A nanobody against a tetracycline repressor-like C-terminal domain

The binder covers two neighbouring stretches of target surface where helices run out into loops, one bearing lysines and acidic residues, the other rich in glycine and near the chain's end. The target is a tetracycline repressor-like C-terminal domain-containing protein from Gammaproteobacteria. All structures and binding effects here are computed predictions, with no experimental measurement behind them.

Target sequence: MRFWKIGPVIAYDSNLPVVTNFRHSVTVLVEIFNGPYGRLLQHLLGAAQSDPELGEAFAKRWIEPRRQMGREAIVEAVKKGELDPELDPELSMDLIYGVVYYRLTVSFSAMDDGFIEAIVDRDLGGYLVGRSV

Starting nanobody: QVQLVESGGGLVQAGGSLRLSCAASGFTSNIHKMWWYRQAPGKEREWVAAIRYNSPKTWYADSVKGRFTISRDNAKNTVYLQMNSLKPEDTAVYYCNVGTRISSYYVEHYWGQGTQVTVSA

Here is the predicted structure of the unmutated complex.
Amino acid sequence: MRFWKIGPVIAYDSNLPVVTNFRHSVTVLVEIFNGPYGRLLQHLLGAAQSDPELGEAFAKRWIEPRRQMGREAIVEAVKKGELDPELDPELSMDLIYGVVYYRLTVSFSAMDDGFIEAIVDRDLGGYLVGRSV
Amino acid sequence: QVQLVESGGGLVQAGGSLRLSCAASGFTSNIHKMWWYRQAPGKEREWVAAIRYNSPKTWYADSVKGRFTISRDNAKNTVYLQMNSLKPEDTAVYYCNVGTRISSYYVEHYWGQGTQVTVSA
Repeated sequence: MRFWKIGPVIAYDSNLPVVTNFRHSVTVLVEIFNGPYGRLLQHLLGAAQSDPELGEAFAKRWIEPRRQMGREAIVEAVKKGELDPELDPELSMDLIYGVVYYRLTVSFSAMDDGFIEAIVDRDLGGYLVGRSV
Repeated sequence: QVQLVESGGGLVQAGGSLRLSCAASGFTSNIHKMWWYRQAPGKEREWVAAIRYNSPKTWYADSVKGRFTISRDNAKNTVYLQMNSLKPEDTAVYYCNVGTRISSYYVEHYWGQGTQVTVSA
């Protein structure tokens, strides 16, 4: 089974606020893990720790495409003046998605809409630039 | 009451220079950063340059790097944009933005009214 086809990478809508795009992206990821293939993906994450070929495939086929999409969204948001250019895109994505995978693989804690909003807002909030009226 | 007033815009020929100023009043000592943005007719606003209030750190959009210089005078709470080697593509309304840090997770932003820069061929 080609596990990376279980959940498509969601294209960001440049007409929406960057916070909205990231909340949506995280929501889609969480829904995949709460859906019918979530347990399979959790087992794959566990197996990836001791199987270098699976670990490499997961990083290249699942993780990197999602990071690339987020990277592009941040670059565009900075260009458009939504985000402070001081924001580190790699650290930002580590902070947002790292907490998702922590809850999924370490704490086994629920992830609801309130949690998703909180982590995105906490990461991006200090770098948002207000739009003029 | 917070106010930002841009000045220094005008008409200039390609290859010329202009210096924009943005005078800020009504701010406390919690100013974090100052920005310049621009918006051409029919286009979305785009970021131009940024400067930290309390350090020499600066950032520039690729389209202006090497031609524009952002600077500040904290005693006057004024930010400047020196624009050299101007091109017709630089034609836009230029806006000043000042950010004040409210918390680790929130910066409040204030916008000026804008000043027109027109670069003729």

Residues are numbered sequentially along each chain, without an antibody numbering scheme. The covered stretches are target V78 to E86 and R122 to S132. Mutations are always in the binder, and each variant is made from and compared with the template, the best design so far.

Problem: Is S29G+Y105R+Y106T+V107L predicted to bind the target more weakly than the template, or more strongly?

Solution: Much more weakly, most likely, and no reliable bound arrangement emerges. In the template, CDR3 residue Y105 rests against target R122, hydrogen-bonds to it and pairs backbones with target G126. Binder Y106 and V107 graze the target, while S29 in CDR1 makes no lasting contact. An arginine facing R122 could be repelled, but no mutation can be singled out.

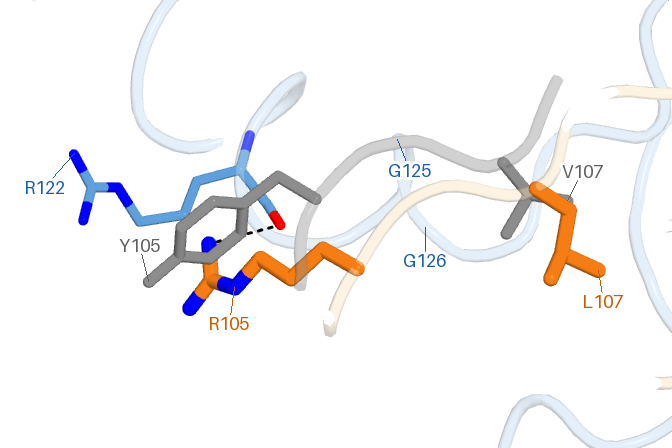
Y105R and V107L near target R122, G125 and G126, with old side chains gray, new ones orange and target residues blue. Dashes in these pictures mark polar contacts in a single prediction; the text counts only contacts that most of the models share.

Problem: What would you expect V107I to do to binding strength, if anything?

Solution: Probably weaken it greatly. Binder V107 only brushes target G125, G126 and L128, yet with isoleucine the complex cannot be placed with confidence. There may be no room for an extra carbon.

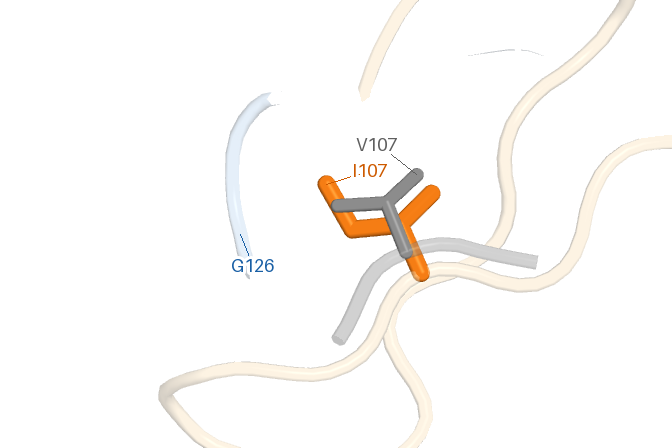
V107I beside target G126.

Problem: Would you expect R101T to destabilise the complex?

Solution: Yes, the complex is likely destabilised, and its arrangement becomes uncertain. R101 in CDR3 lightly touches target G126. Threonine may be too short to reach that backbone, though so faint a contact explains little.

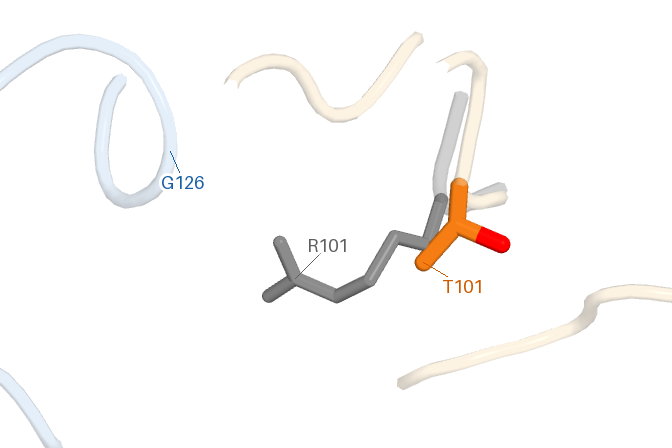
R101T beside target G126.

Problem: Is W35N+W59F+Y105H+Y106H predicted to bind more weakly or more strongly?

Solution: More weakly, most likely. Binder W35 lies against target D84 and V129, whereas asparagine holds neither. In CDR2, F59 keeps target E86 but loses P85. H105 hydrogen-bonds to the backbone of target R122, and H106 stays peripheral. Framework E44 adds contact with target K80, but W47 lets go of target V78 and W111 of target G130. Lost aromatic surface is a plausible cause.

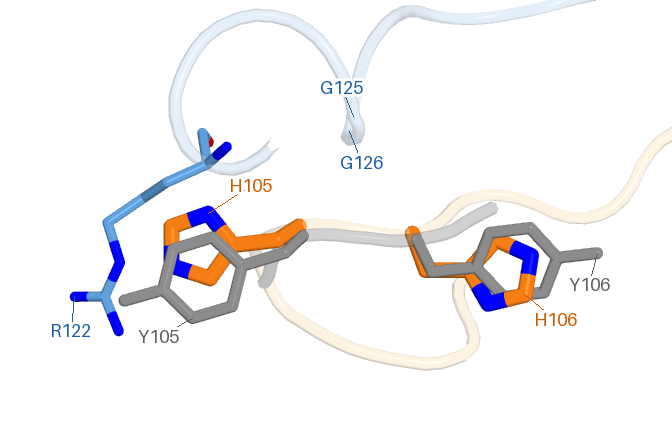
Y105H and Y106H near target R122, G125 and G126.

Problem: What should I102L do to predicted binding strength?

Solution: Probably strengthen it, and this variant becomes the template. Neither residue at this CDR3 position keeps any hold on the target, so contacts do not explain the gain. Leucine may suit the loop's shape better.

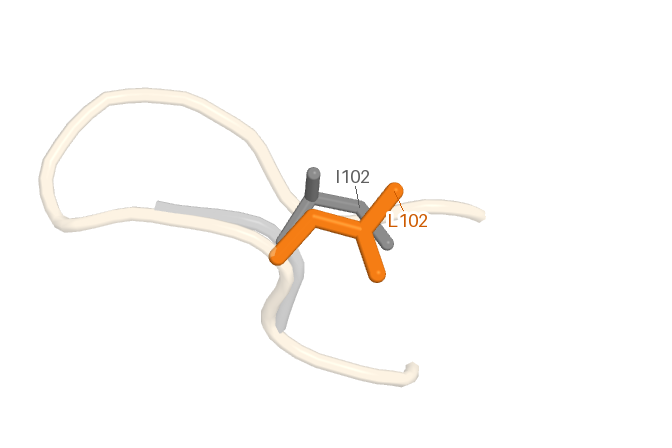
I102L, with no target residue close enough to draw.

Problem: Would H32Y+N54D+S104P+Y106L destabilise the modelled complex?

Solution: No, stability likely stays about the same, and the template is kept. In CDR1, H32 grazes target D84, while tyrosine hydrogen-bonds to target E86. Binder position 54 remains out of contact, and 104 and 106 remain marginal. Binder K33 loses its packing against target E86, and Y37 against target V129, perhaps cancelling the gain.

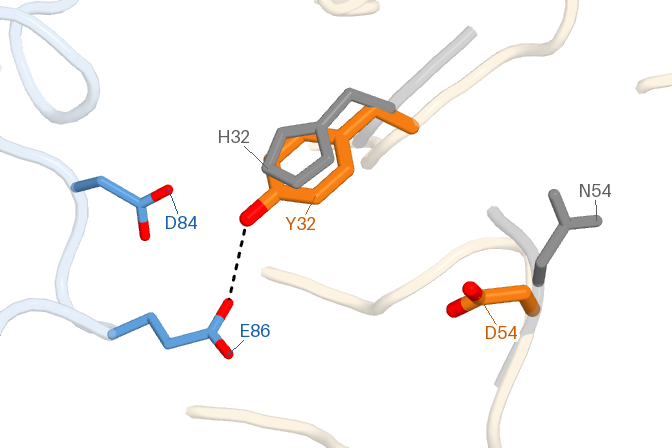
H32Y and N54D with target D84 and E86.

Problem: Is Y106E expected to bind more weakly or more strongly?

Solution: Much more weakly, most likely, with no dependable docking. The tyrosine merely skims target G125 and G126. Glycines offer a carboxylate no charged partner, but such light contact does not account for so large a loss.

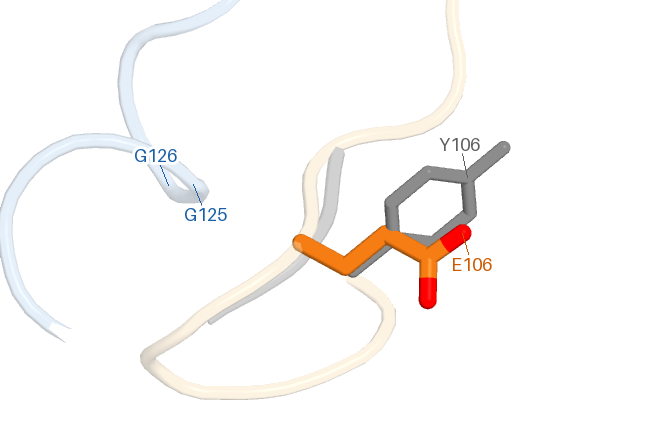
Y106E near target G125 and G126.

Problem: What would you expect V107I to do now that the template carries L102?

Solution: Probably weaken predicted binding greatly, as before. Valine's light touch on target G125, G126 and L128 again gives way to an unresolved complex, so L102 does not rescue isoleucine.

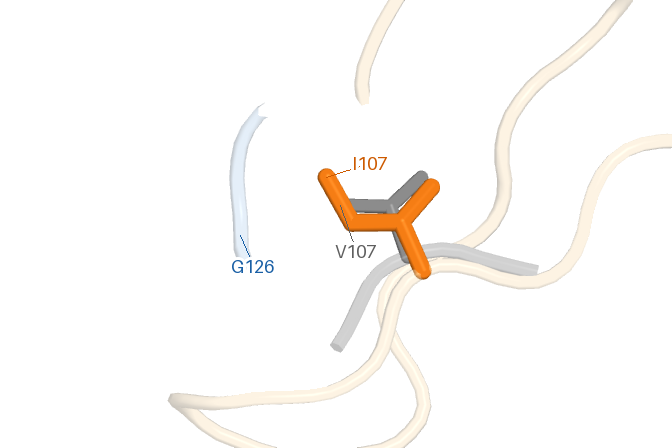
V107I beside target G126, with the variant laid onto the template's pose.

Problem: Would you expect N30S+S55D+Y106R+E108I to destabilise the complex?

Solution: Yes, it is likely destabilised. Binder positions 30, 55 and 108 stay clear of the target before and after, and R106 skims target G125 and G126 as tyrosine does. The contacts leave the loss unexplained.

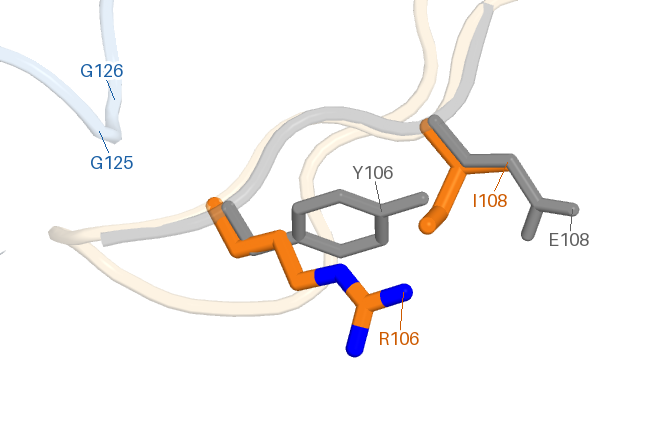
Y106R and E108I near target G125 and G126.

Problem: Is H32D predicted to bind more weakly or more strongly?

Solution: More strongly, most likely, and it joins L102 in the template. This is surprising, since aspartate puts a negative charge close to target D84, which histidine only grazes. However, binder W35 gains contact with target P85, so a small repositioning may outweigh the repulsion.

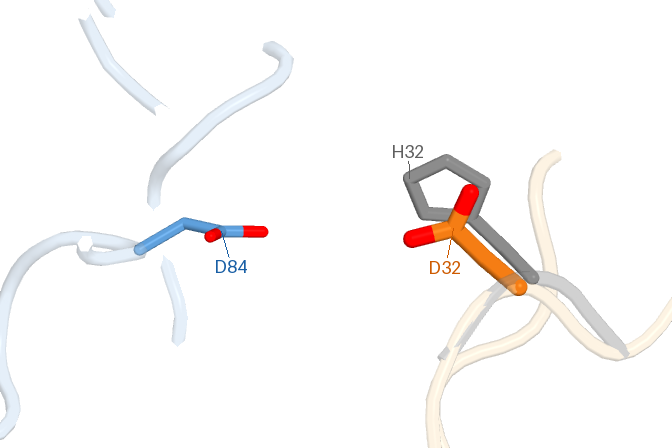
H32D beside target D84.

Problem: What should Y105F do to computed binding strength?

Solution: Probably weaken it. Phenylalanine still rests against target R122 and keeps the backbone bond with target G126, but the hydrogen bond to R122 is gone. The tyrosine hydroxyl appears useful beside this charged side chain.

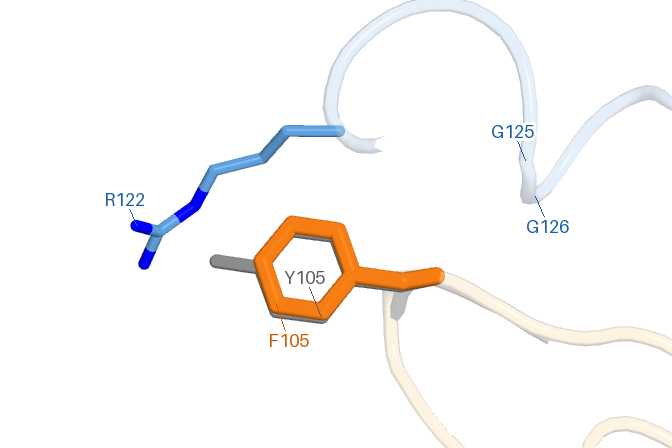
Y105F with target R122, G125 and G126.

Problem: Would you expect K33G to destabilise the complex?

Solution: Yes, likely severely, leaving no trustworthy bound structure. K33 in CDR1 lies against target D84 and E86 and forms salt bridges with them. Glycine removes the charge and the packing together, suggesting that this lysine anchors the acidic loop.

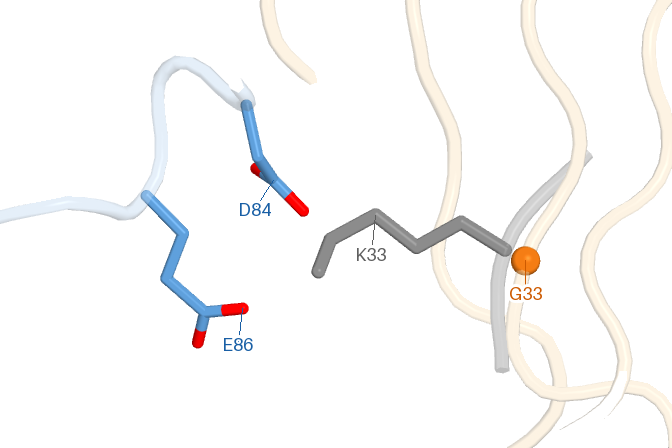
K33G with target D84 and E86, the variant laid onto the template's pose.

Problem: Is V107R expected to bind more weakly or more strongly?

Solution: Much more weakly, most likely. Arginine trades valine's light contacts for a salt bridge with target D84. Meanwhile binder W35 loses target D84 and P85, and binder D32 is no longer near D84. The long side chain seems to win its salt bridge by disturbing the surrounding fit.

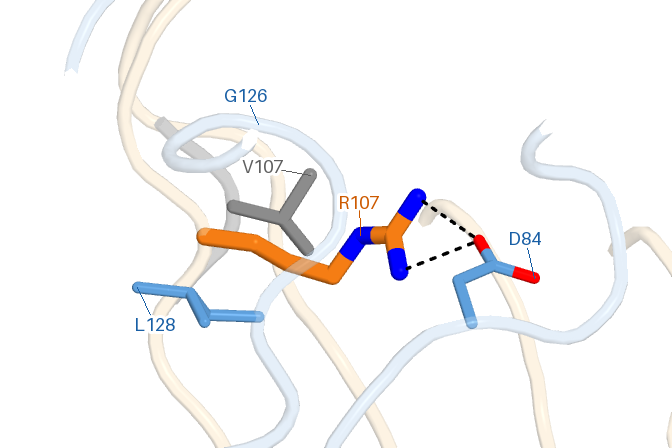
V107R with target D84, G126 and L128.

Problem: What would you expect V107A to do to binding strength?

Solution: Probably weaken it. Alanine still brushes target G126 but no longer reaches G125 or L128. With larger and smaller residues both faring worse, valine appears to be the size that fits.

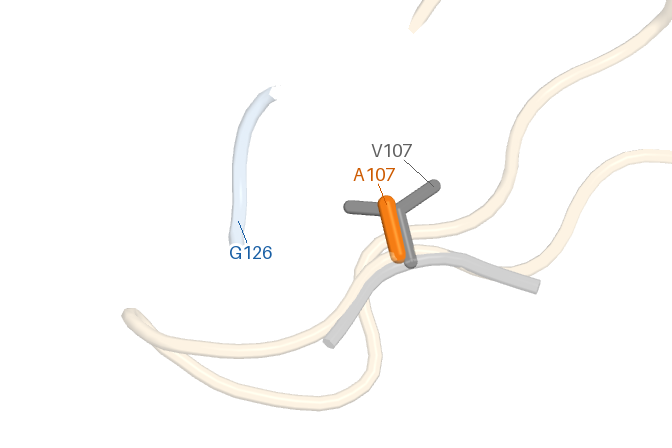
V107A beside target G126.

Problem: Would R52F destabilise the modelled complex?

Solution: Yes, it is likely much less stable. R52 in CDR2 forms a salt bridge with target E86, which phenylalanine hardly reaches. Binder D32 also ends up near E86, so an attraction is apparently replaced by a repulsion.

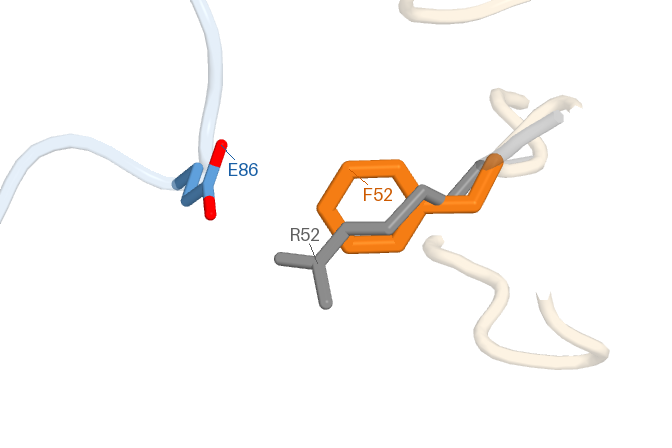
R52F beside target E86.

Problem: Is W35D predicted to bind more weakly or more strongly?

Solution: Much more weakly, most likely, and the binder finds no convincing placement. W35 in CDR1 spans target D84, P85 and V129. Aspartate removes that broad surface and would probably face the like charge of D84.

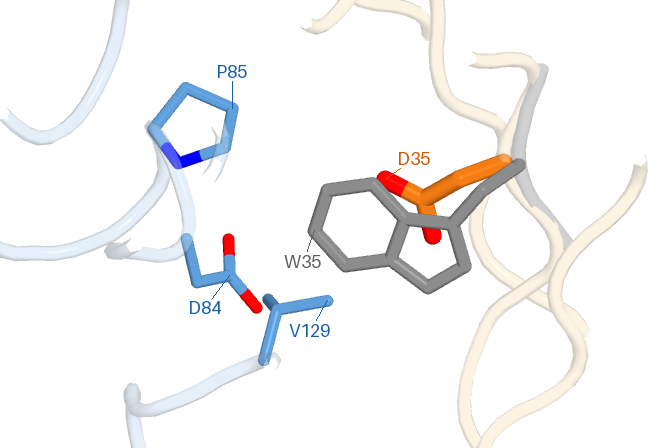
W35D with target D84, P85 and V129, the variant laid onto the template's pose.

Problem: What should W35F+S104P+Y106E+E108I do to predicted binding strength?

Solution: Probably strengthen it, and all these mutations enter the template. F35 keeps an aromatic ring against target D84, though it gives up P85 and V129. P104 and E106 touch the target as lightly as their predecessors, I108 now grazes target S132, and binder V107 settles against target G126. Proline may stiffen CDR3, but no mutation can be credited separately. Y106E alone fares badly on an earlier template, so its effect seems to depend on context.

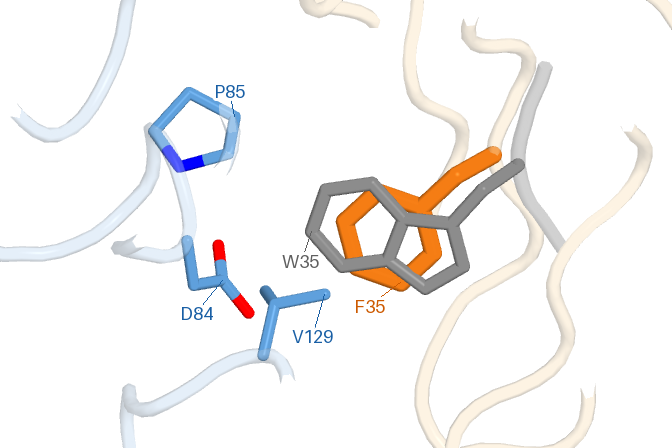
W35F with target D84, P85 and V129.

Problem: Would you expect D32R+R52K+W59D+Y105W to destabilise the complex?

Solution: Yes, likely severely, and no credible docking remains. In the template, D32 sits near target D84, R52 pairs with target E86, W59 covers target P85 and E86, and Y105 lies against target R122. Swapping W59's ring for an acid beside E86 is one plausible culprit, but the effects cannot be separated.

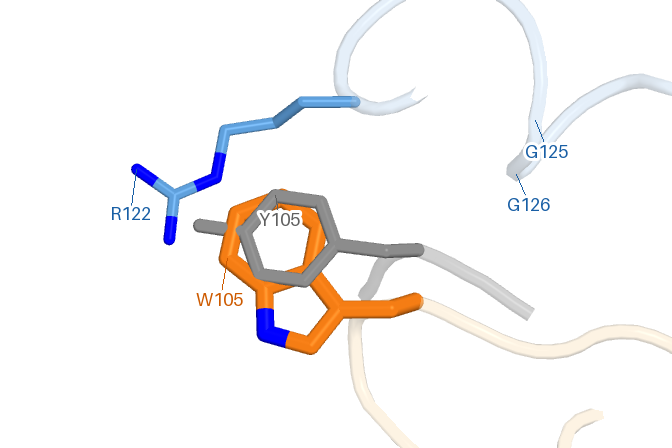
Y105W with target R122, G125 and G126.

The best design overall is H32D+W35F+I102L+S104P+Y106E+E108I. It is predicted to bind far better than the starting nanobody, with a confidently modelled interface.

Final nanobody: QVQLVESGGGLVQAGGSLRLSCAASGFTSNIDKMFWYRQAPGKEREWVAAIRYNSPKTWYADSVKGRFTISRDNAKNTVYLQMNSLKPEDTAVYYCNVGTRLSPYEVIHYWGQGTQVTVSA

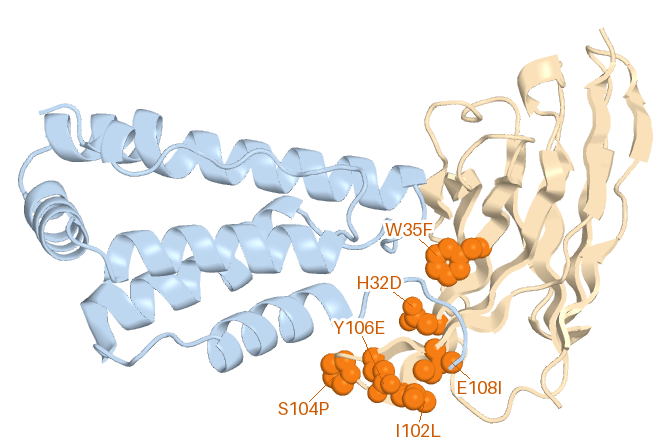
The whole final complex, with the target pale blue, the binder pale orange and side chains that differ from the start as orange spheres.

At the target's acidic loop, the predictions favor positive side chains with aromatic support: binder K33 pairing with target D84 and E86, R52 with E86, a ring at binder position 35 against D84, and W59 over P85 and E86. The framework extends this patch, with E44 pairing with target K80, W47 against target V78 and P85 and backbone-bonded to K79, and Y37 against target G81 and V129. These framework residues are never varied, so their importance is inferred from structure alone.

Along the glycine-rich stretch, the predictions favor close fit and backbone hydrogen bonds. Binder R101 and Y105 bond to the backbone of target G126, H109 to that of target L128, and position 107 does best with valine. Tyrosine is preferred to phenylalanine against target R122, although its hydrogen bond to R122 is absent from the final model. L102 and D32 are also favored, for reasons the contacts do not settle.

The predictions argue against removing the positive charge at binder position 33 or 52, putting a small polar residue at 35, shortening R101 to threonine, or resizing V107, even when that gains a salt bridge.